# Side-chain swaps in an antibody against a SUI1 domain protein

An aspartate sits between an arginine and a leucine on one helix of our target, a SUI1 domain-containing protein from a Marinimicrobia bacterium. The binder is an antibody Fv, made of heavy-chain and light-chain variable domains. All structures and binding changes here are computed predictions, not experimental observations.

Target sequence: MEEIPNREQNLRIHLDRKVGGKVLTVIRGYRGTSERLKELGKYLRSSCSTGGSVKNNEILIQGNFREKVRDLLQTKGYQAKLSGG

Starting design: VH: QVQLVQSGAEVKKPGASVKVSCKASGYDINKYLISWVRQAPGQGIEWMGWIIAKYDVANYAQKVQGRVTMTTDRSTSTAYMDLRSLRSDDTAVYYCARAPLFSSGSESPLDRIDVWGQGTTVTVSS VL: DVVMTQSPLSLPVTLGQPASISCRSSQSYDPEYGNTYLNWFQQRPGQSPRRLIYKISNRDSGVPDRFSGSGSGTDFTLKISRVEAEDVGFYYCMQGYLGLLTFGGGTKVEIK

Backbone model:
């Protein structure tokens, strides 16, 4: 609920594989308001030219955009890591 | 060895457009962003925006939003800044500068500008 | 809008003497949002800027020990312990906010 600076966020970027071969890029670990998270989600969806949603304090991006999302988040000042790393 | 080389000086009339080039050499432009700033005569530095060559994603300062387009041509390793509807207060030296894409030690890419172009003087006068 | 105000605007200094430059934000870059750390840049006459200090107090590679940075919140200081002739030029503070950069108005350091 409490906002923290982007540079102090510790975002984790996962790849979720769904039944039927569908793939989602999922951003977890956000600490802050849902309004700001929704704004970040809109930015990432638009920058990746794809669909997605924000729910359960996570950003969901359709497709495999793990590296692109990490790079975009880092240019916004976030600390962001790929899952499994 | 790492260099950003910009196009030459331009003289323009109000209402025209200018497109400044910034050719990168000695490094892989896909691992960096390019930031554009300008410096009016006797004034401080004003940031205009950045572009990530790898993804062709740009972000612009509010003051120039709607008048500026930043692009890259990855085949020639060249970044471009196109500023339209020029006014006399657009007279400035324009610089490109690079920063790496990854964060390090709580430092964002935007904090890590390391190499600058030589500058391009744009003069807007009637 | 956020303004970074530097003082003094002009700083004549005798060689070998200290110099101190202040940078103040007109409003807090709230650490709860997207603020980056404060940086300091040097621009020698006729040259492009170069970074001196990052993360408030860390010297960049190749920056002499005579340069130091400090501060917190909205108030930051760059110090040169003993000014040398090569230190003549303009000095700018810079901070990022939500993916945007803001520079201070600059301080001219010159030898009197």
């Amino acid at each position: 609920m409490e906002e923290i600076p982007n540079r102090e966020q510790n975002l984790r970027i996962h790849l979720d594989r769904k039944v039927g071969g569908k793939v989602l890029t999922v951003i977890r670990g956000y600490r802050g308001t849902s309004e700001r998270l929704k704004e970040l989600g809109k930015y990432l969806r638009s920058s990746c030219s794809t669909g997605g949603s924000v729910k359960n304090n996570e950003i969901l991006i359709q497709g495999n955009f793990r590296e692109k999302v990490r790079d975009l988040l880092q240019t916004k000042g976030y600390q962001a890591k790929l899952s499994g790393g | 060895q790492v260099q950003l080389v910009q196009s030459g000086a331009e003289v323009k009339k109000p209402g025209a457009s200018v497109k400044v080039s910034c050719k990168a050499s000695g490094y892989d432009i896909n691992k960096y962003l390019i930031s554009w700033v300008r410096q009016a005569p006797g004034q401080g530095i004003e940031w205009m925006g950045w572009i990530i060559a790898k993804y062709d994603v740009a972000n612009y300062a509010q003051k120039v939003q709607g008048r500026v387009t930043m692009t890259t041509d990855r085949s020639t390793s060249t970044a471009y800044m196109d500023l339209r509807s020029l006014r006399s207060d657009d007279t400035a030296v324009y610089y490109c500068a690079r920063a790496p894409l990854f964060s390090s030690g709580s430092e964002s890419p935007l904090d890590r500008i390391d190499v600058w172009g030589q500058g391009t003087t744009v003069t807007v006068s009637s | 809008d956020v303004v970074m105000t530097q003082s003094p605007l002009s700083l004549p200094v005798t060689l070998g003497q200290p110099a101190s430059i202040s940078c103040r934000s007109s409003q807090s870059y709230d650490p709860e949002y997207g603020n980056t750390y404060l940086n300091w840049f040097q621009q020698r006459p006729g040259q492009s800027p170069r970074r001196l200090i990052y993360k408030i107090s860390n010297r960049d590679s190749g920056v002499p020990d005579r340069f130091s940075g400090s501060g917190s919140g909205t108030d930051f200081t760059l110090k040169i312990s003993r000014v040398e002739a090569e230190d003549v030029g303009f000095y700018y503070c810079m901070q990022g906010y939500l993916g945007l950069l803001t520079f201070g108005g600059g301080t001219k350091v010159e030898i009197k």

Numbering runs sequentially along each chain, without an antibody numbering scheme. Binder residues carry their chain's name; residues without one belong to the target.

The aspartate is Asp71. At the start, heavy-chain loops cover its helix from Lys68 to Thr75, while the light chain reaches Pro5, Arg7 and Arg36. Each trial modifies the best design so far and is compared with it.

## Trial 1: heavy-chain P109Y

Heavy-chain Pro109, in CDR-H3, rests against Gln74 and Thr75. What happens with a bulky tyrosine there?

Prediction: The swap is harmless but no improvement, and is not kept. Tyrosine covers the same residues, and although heavy-chain Lys54 gains a salt bridge to Glu67, the ranking hardly moves. Either ring apparently serves.

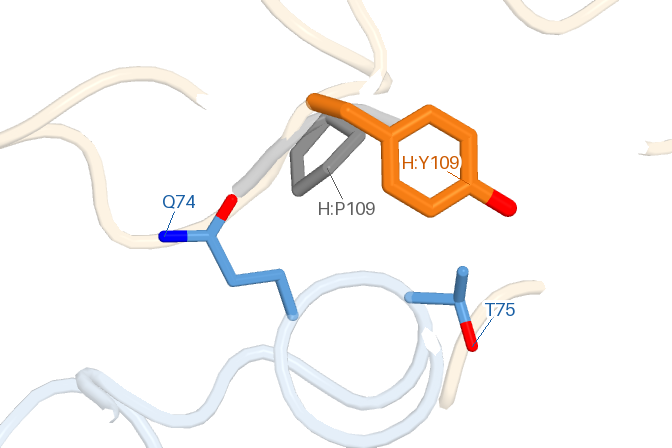
Heavy-chain P109Y beside Gln74 and Thr75, with the old side chain gray, the new one orange and target residues blue. Dashes in these pictures mark polar contacts in a single prediction; the text counts only contacts that most of the models share.

## Trial 2: heavy-chain K54Y

Heavy-chain Lys54, in CDR-H2, only grazes Glu67 and Asp71. How does tyrosine fare instead?

Prediction: The design ranks far worse and is dropped. It cannot be placed reliably on the target, so contacts offer no explanation. Lysine's charge may suit these acidic neighbours even without close contact.

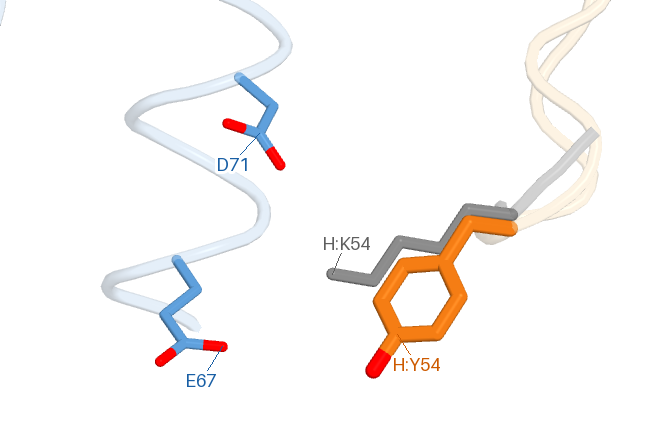
Heavy-chain K54Y with Glu67 and Asp71.

## Trial 3: heavy-chain F102R

Heavy-chain Phe102, in CDR-H3, brushes Gln74. What does trading its ring for arginine do?

Prediction: This is expected to help, and becomes the best design so far. Arginine also just brushes Gln74, so the contacts leave the gain unexplained. A charged group may suit this polar surface better than a poorly buried ring.

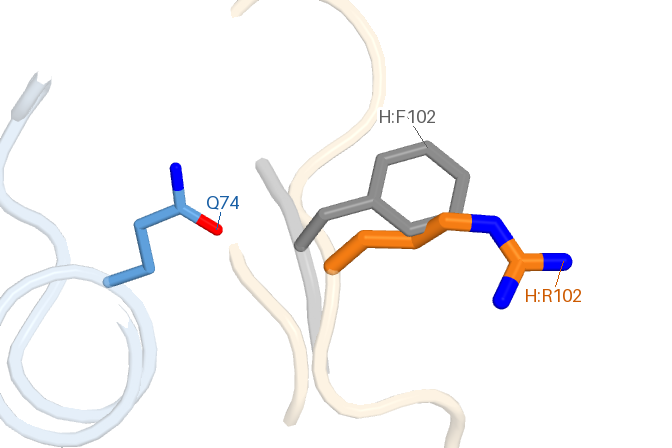
Heavy-chain F102R with Gln74.

## Trial 4: heavy-chain Y55S/S106N

Heavy-chain Tyr55, in CDR-H2, lies against Lys68 and Asp71 and hydrogen-bonds to the latter. Heavy-chain Ser106, in CDR-H3, skims Arg7 and Gln79. What follows when they become serine and asparagine, respectively?

Prediction: The pair is very harmful and is discarded. No dependable pose emerges. Losing the tyrosine's broad contact is a plausible cause, but the swaps cannot be separated here.

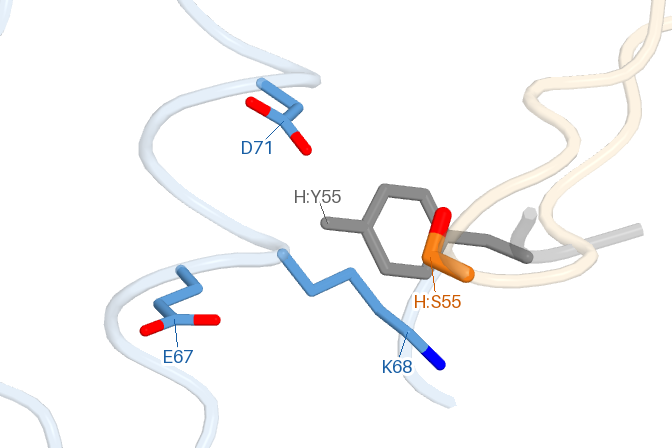
Heavy-chain Y55S with Glu67, Lys68 and Asp71.

## Trial 5: heavy-chain Y55L

Heavy-chain Tyr55 offers both a ring to Lys68 and a hydrogen bond to Asp71. How does purely hydrophobic leucine compare?

Prediction: Leucine ranks far worse, so tyrosine stays. It touches Asp71 and Leu72 and makes a backbone hydrogen bond with Lys68, but the hydrogen bond to Asp71 disappears, and heavy-chain Trp50 leaves Thr75. The position probably needs more than hydrophobic bulk.

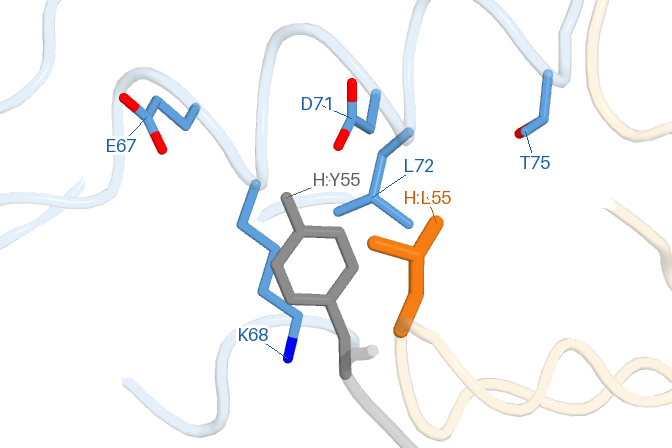
Heavy-chain Y55L with Lys68, Asp71, Leu72 and Thr75.

## Trial 6: light-chain Y29E/L98D

Light-chain Tyr29, in CDR-L1, has slight contact with Glu3, as light-chain Leu98, in CDR-L3, does with Asn6 and Lys76. What if both become acidic?

Prediction: The design ranks better, and both swaps are carried forward. Light-chain Asp98 meets Asn6 and hydrogen-bonds to its backbone, light-chain Gly99 forms a backbone bond with Lys76, and light-chain Glu29 finds no lasting partner. Acids plausibly suit this basic region, though neither swap can take sole credit.

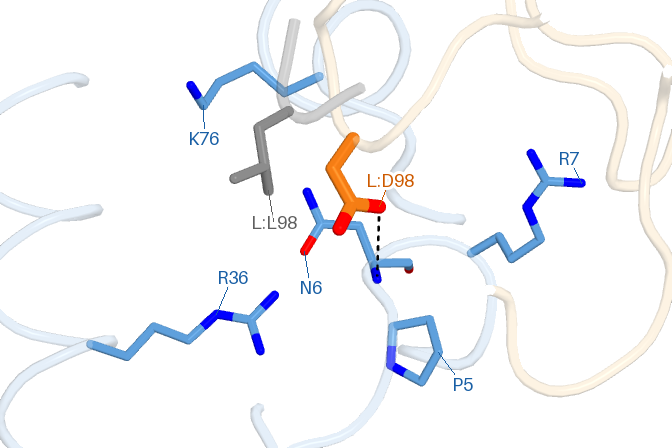
Light-chain L98D with Asn6, Arg7, Arg36 and Lys76.

## Trial 7: heavy-chain S103I

Heavy-chain Ser103, in CDR-H3, sits against Gln74 and makes a backbone hydrogen bond with it. What does branched, nonpolar isoleucine change?

Prediction: The ranking is about level, and serine stays. Isoleucine loses steady contact, while light-chain Glu29 gains a salt bridge to Arg7. The Gln74 contact may be dispensable, or its loss offset elsewhere.

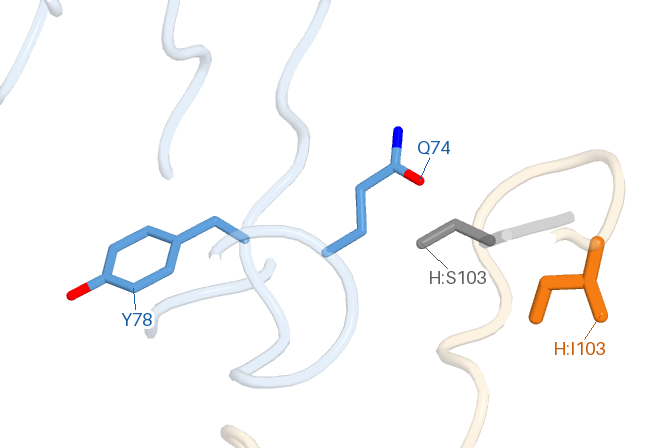
Heavy-chain S103I with Gln74 and Tyr78.

## Trial 8: heavy-chain L101F

Heavy-chain Leu101, in CDR-H3, leans on Asp71. How does the larger, flatter phenylalanine do?

Prediction: The swap is helpful and joins the best design so far. Phenylalanine keeps the Asp71 contact and adds a backbone hydrogen bond with Thr75, while heavy-chain Arg102 now forms a salt bridge with Asp71. The ring may seat the loop better against the helix.

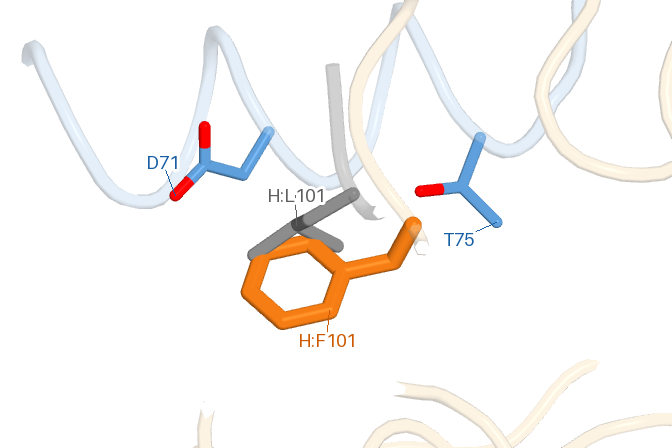
Heavy-chain L101F with Asp71 and Thr75.

## Trial 9: heavy-chain N59K

Heavy-chain Asn59, in CDR-H2, hydrogen-bonds to Lys76. What comes of putting a lysine in its place?

Prediction: It ranks better and is kept. The new lysine has no stable target contact, but the pose shifts: heavy-chain Phe101 bonds backbone to backbone with Thr75, heavy-chain Pro109 returns to Thr75, and light-chain Tyr37 settles against Arg7. Other contacts lapse, so any benefit probably comes from the overall repositioning.

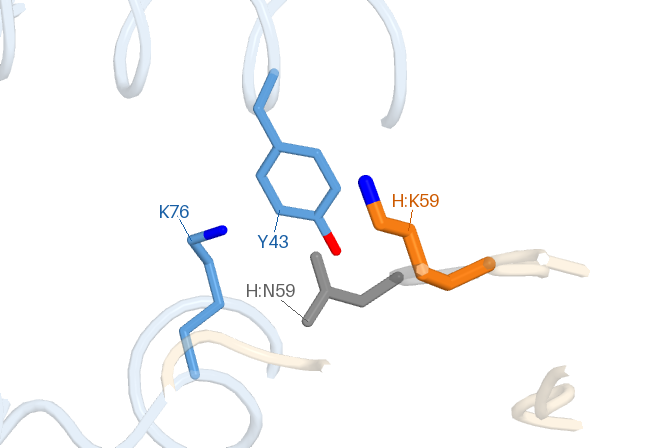
Heavy-chain N59K with Tyr43 and Lys76.

## Trial 10: heavy-chain P109K

Heavy-chain Pro109 now rests on Thr75. How does flexible, charged lysine compare?

Prediction: Lysine is expected to hurt greatly and is rejected. It holds no contact, and heavy-chain Phe101 stops nestling against Thr75. Since tyrosine was tolerated in an earlier design, the need may be for a surface to cover Thr75 more than for proline itself.

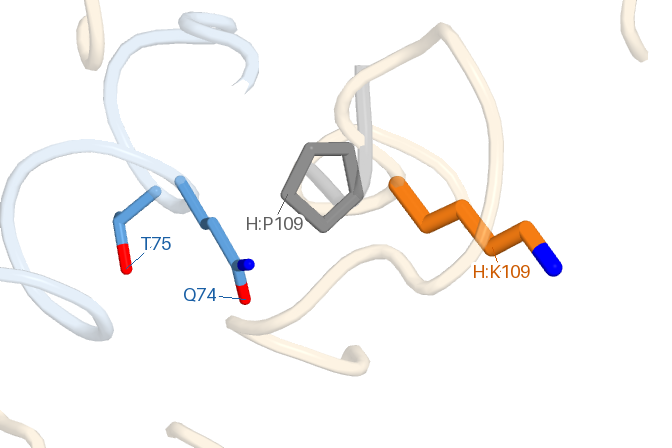
Heavy-chain P109K with Gln74 and Thr75.

## Trial 11: heavy-chain Y55Q

Heavy-chain Tyr55 still touches Lys68 and hydrogen-bonds to Asp71. What about glutamine, which is polar but has no ring?

Prediction: Glutamine ranks worse and is not kept. It preserves the tyrosine's contacts, hydrogen bond included, yet heavy-chain Val57 leaves Ser47 and heavy-chain Phe101 loosens against Thr75. Taken with the leucine result, this suggests that both the ring and the polar tip matter.

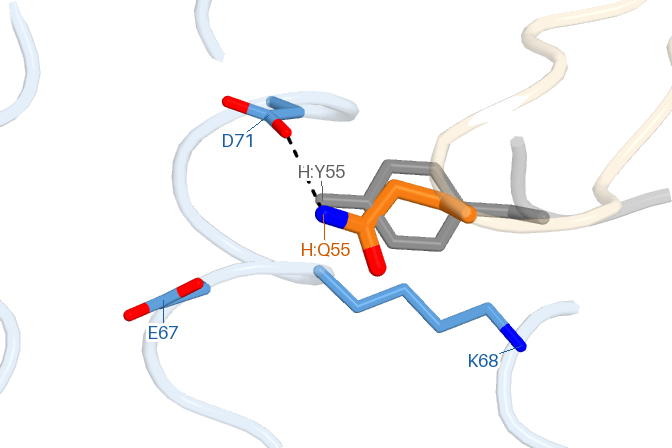
Heavy-chain Y55Q with Glu67, Lys68 and Asp71.

## Trial 12: light-chain D98G

In the current pose, light-chain Asp98 hydrogen-bonds to Asn6, forms salt bridges with Arg36 and Lys76, and has backbone bonds with Lys76. What happens without its side chain?

Prediction: The design ranks far worse, so aspartate stays. Glycine retains only backbone bonding with Lys76, and heavy-chain Phe101 and Pro109 come away from Thr75. Lost polar contacts, or a floppier loop, may unsettle the wider interface.

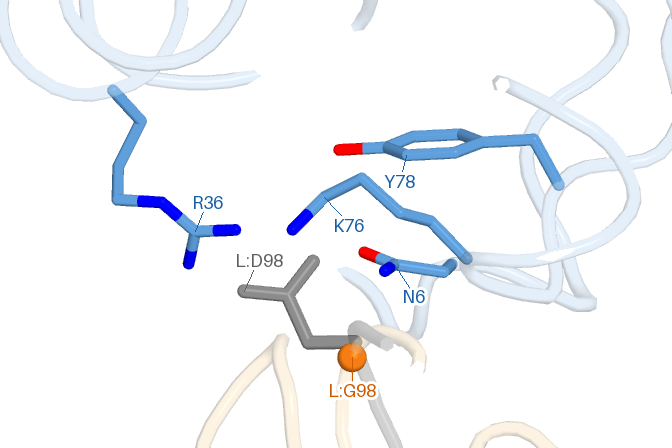
Light-chain D98G with Asn6, Arg36, Lys76 and Tyr78.

## Trial 13: heavy-chain G105L / light-chain E29V

Heavy-chain Gly105, in CDR-H3, grazes Gln79. Light-chain Glu29 now touches Pro5 and forms a salt bridge with Arg7. What if both become hydrophobic?

Prediction: Together they are highly harmful, and both are dropped. Neither new side chain keeps hold of the target. The lost salt bridge could be responsible, as could bulk where glycine let the loop bend.

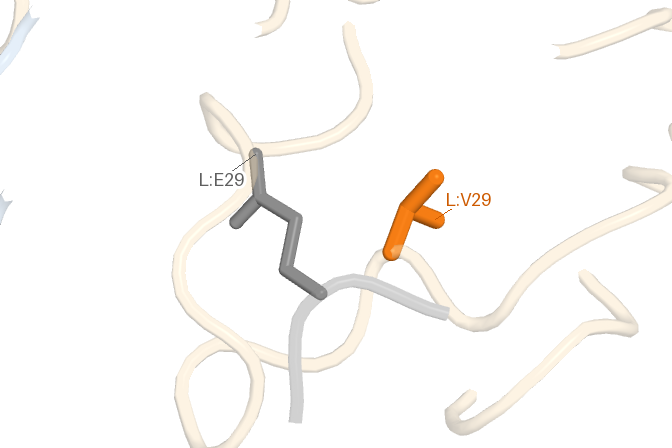
Light-chain E29V, with the old binder laid onto the new pose and no target residue close enough to draw.

## Trial 14: light-chain D98N

Light-chain Asp98 links Asn6, Arg36 and Lys76. What does asparagine, similar in shape but uncharged, do here?

Prediction: The swap is harmless, with no gain, and aspartate remains. The salt bridges vanish, but asparagine hydrogen-bonds to Asn6 and Lys76. Set beside glycine, this suggests that a short hydrogen-bonding side chain matters more than the charge.

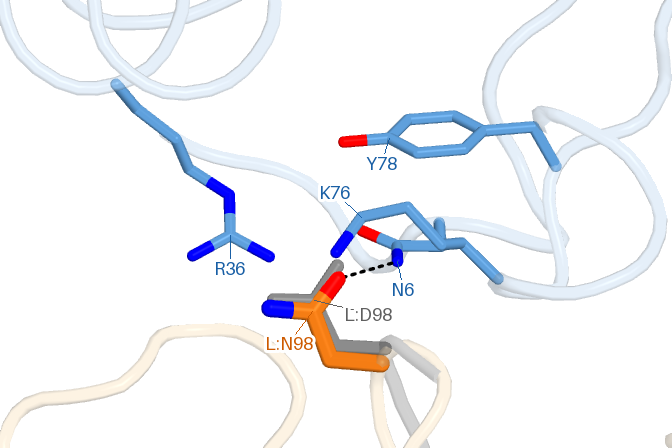
Light-chain D98N with Asn6, Arg36, Lys76 and Tyr78.

## Trial 15: light-chain N35S

Light-chain Asn35, in CDR-L1, makes a backbone hydrogen bond with Arg7. How does the smaller serine fare?

Prediction: It ranks about the same and is not adopted. Serine has no persistent target contact, so that bond seems to contribute little.

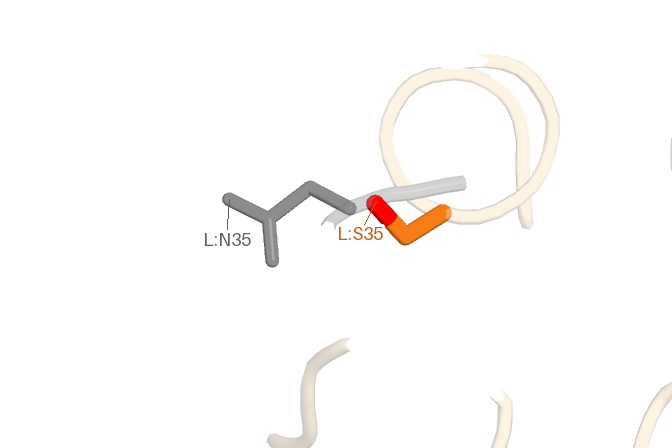
Light-chain N35S, with no target residue close enough to draw.

## Trial 16: heavy-chain S108Y

Heavy-chain Ser108, in CDR-H3, has no regular contact with the target. What does tyrosine's longer reach change?

Prediction: It is expected neither to help nor to hurt, and serine stays. Tyrosine hydrogen-bonds to the Thr75 backbone and lies against Lys76 and Gly77. The cost of immobilizing it and stripping away water may cancel those gains.

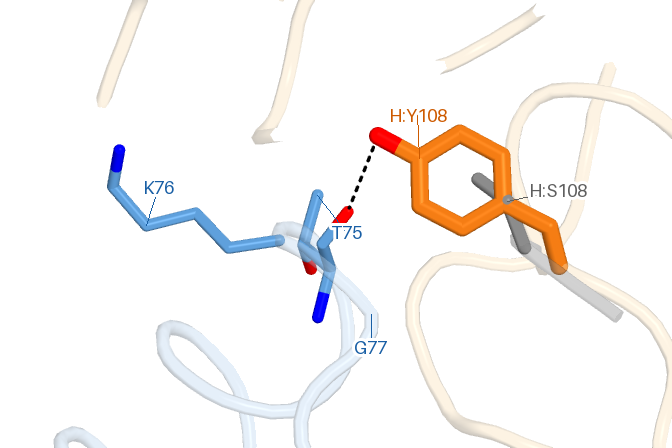
Heavy-chain S108Y with Thr75, Lys76 and Gly77.

## Trial 17: heavy-chain R112L

Heavy-chain Arg112, in CDR-H3, also makes no steady contact. What follows from a swap to leucine?

Prediction: The design ranks worse and is set aside. Leucine does not engage the target either, but heavy-chain Phe101 loosens against Thr75. The arginine may support the loop's shape indirectly.

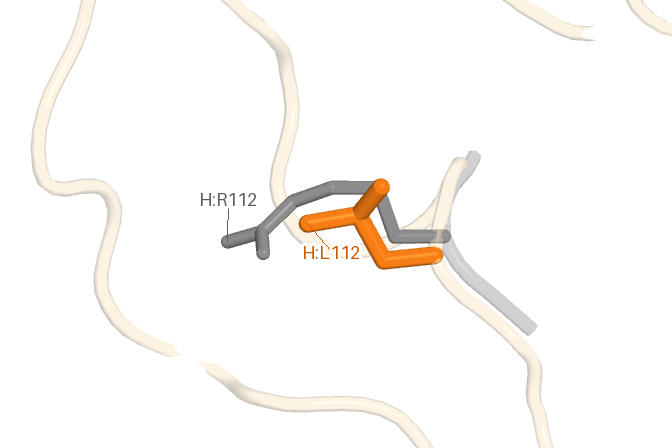
Heavy-chain R112L, with no target residue close enough to draw.

## Trial 18: heavy-chain S103T

Heavy-chain Ser103 still meets Gln74, with a backbone hydrogen bond. What does threonine's extra methyl group do?

Prediction: The ranking barely changes, so serine is retained. Threonine preserves both interactions, and heavy-chain Gly105 gains a backbone bond with Gln79. As with isoleucine, the position appears tolerant.

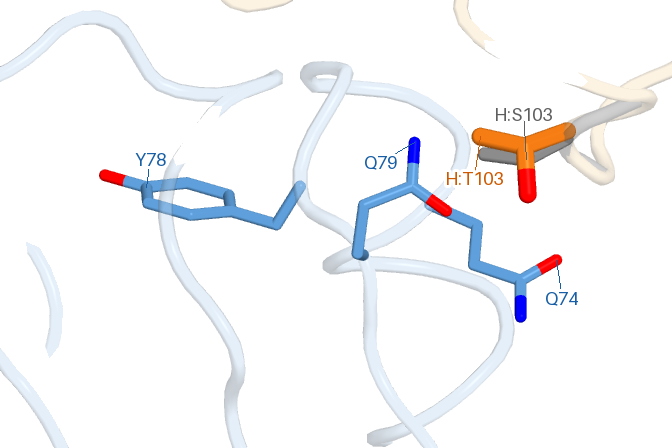
Heavy-chain S103T with Gln74, Tyr78 and Gln79.

## The resulting design

The overall best comes from trial 9 and carries heavy-chain N59K/L101F/F102R and light-chain Y29E/L98D. It ranks far better than the start, with a confidently predicted interface.

Final design: VH: QVQLVQSGAEVKKPGASVKVSCKASGYDINKYLISWVRQAPGQGIEWMGWIIAKYDVAKYAQKVQGRVTMTTDRSTSTAYMDLRSLRSDDTAVYYCARAPFRSSGSESPLDRIDVWGQGTTVTVSS VL: DVVMTQSPLSLPVTLGQPASISCRSSQSEDPEYGNTYLNWFQQRPGQSPRRLIYKISNRDSGVPDRFSGSGSGTDFTLKISRVEAEDVGFYYCMQGYDGLLTFGGGTKVEIK

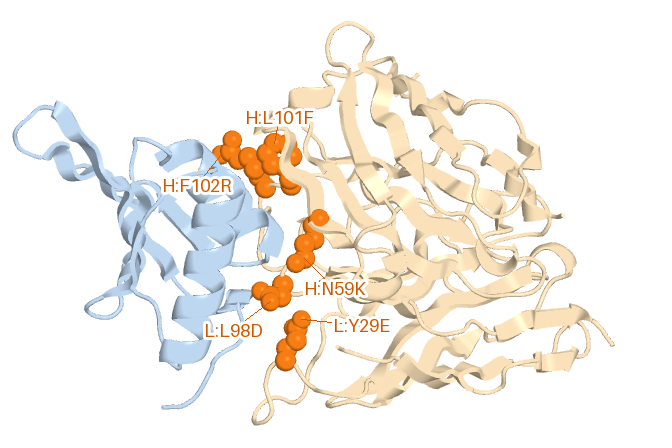
The whole final complex, with the target pale blue, the binder pale orange and side chains that differ from the start as orange spheres.

## What this target wants

Along the Asp71 helix, the predictions favor rings supported by polar groups. Heavy-chain position 55 does best with tyrosine, which covers Lys68 and hydrogen-bonds to Asp71. Phenylalanine at heavy-chain 101 spans Asp71 and Thr75, and arginine at heavy-chain 102 pairs with Asp71. Heavy-chain Trp50 and Pro109 complete the cover over Thr75, which loosens in several lower-ranked designs.

Near Asn6, Arg36 and Lys76, they favor a short polar side chain at light-chain 98, either aspartate or asparagine. Glutamate at light-chain 29 complements Arg7, though it was never tested alone. Lysine is preferred to asparagine at heavy-chain 59, apparently through the pose. Heavy-chain 103 and 108 and light-chain 35 accept the swaps tried without benefit.

The predictions argue against removing the heavy-chain Tyr55 ring, placing lysine at heavy-chain 109, or reducing light-chain 98 to glycine. They also discourage tyrosine for heavy-chain Lys54 and leucine for heavy-chain Arg112: a residue with little direct contact is not necessarily free to change.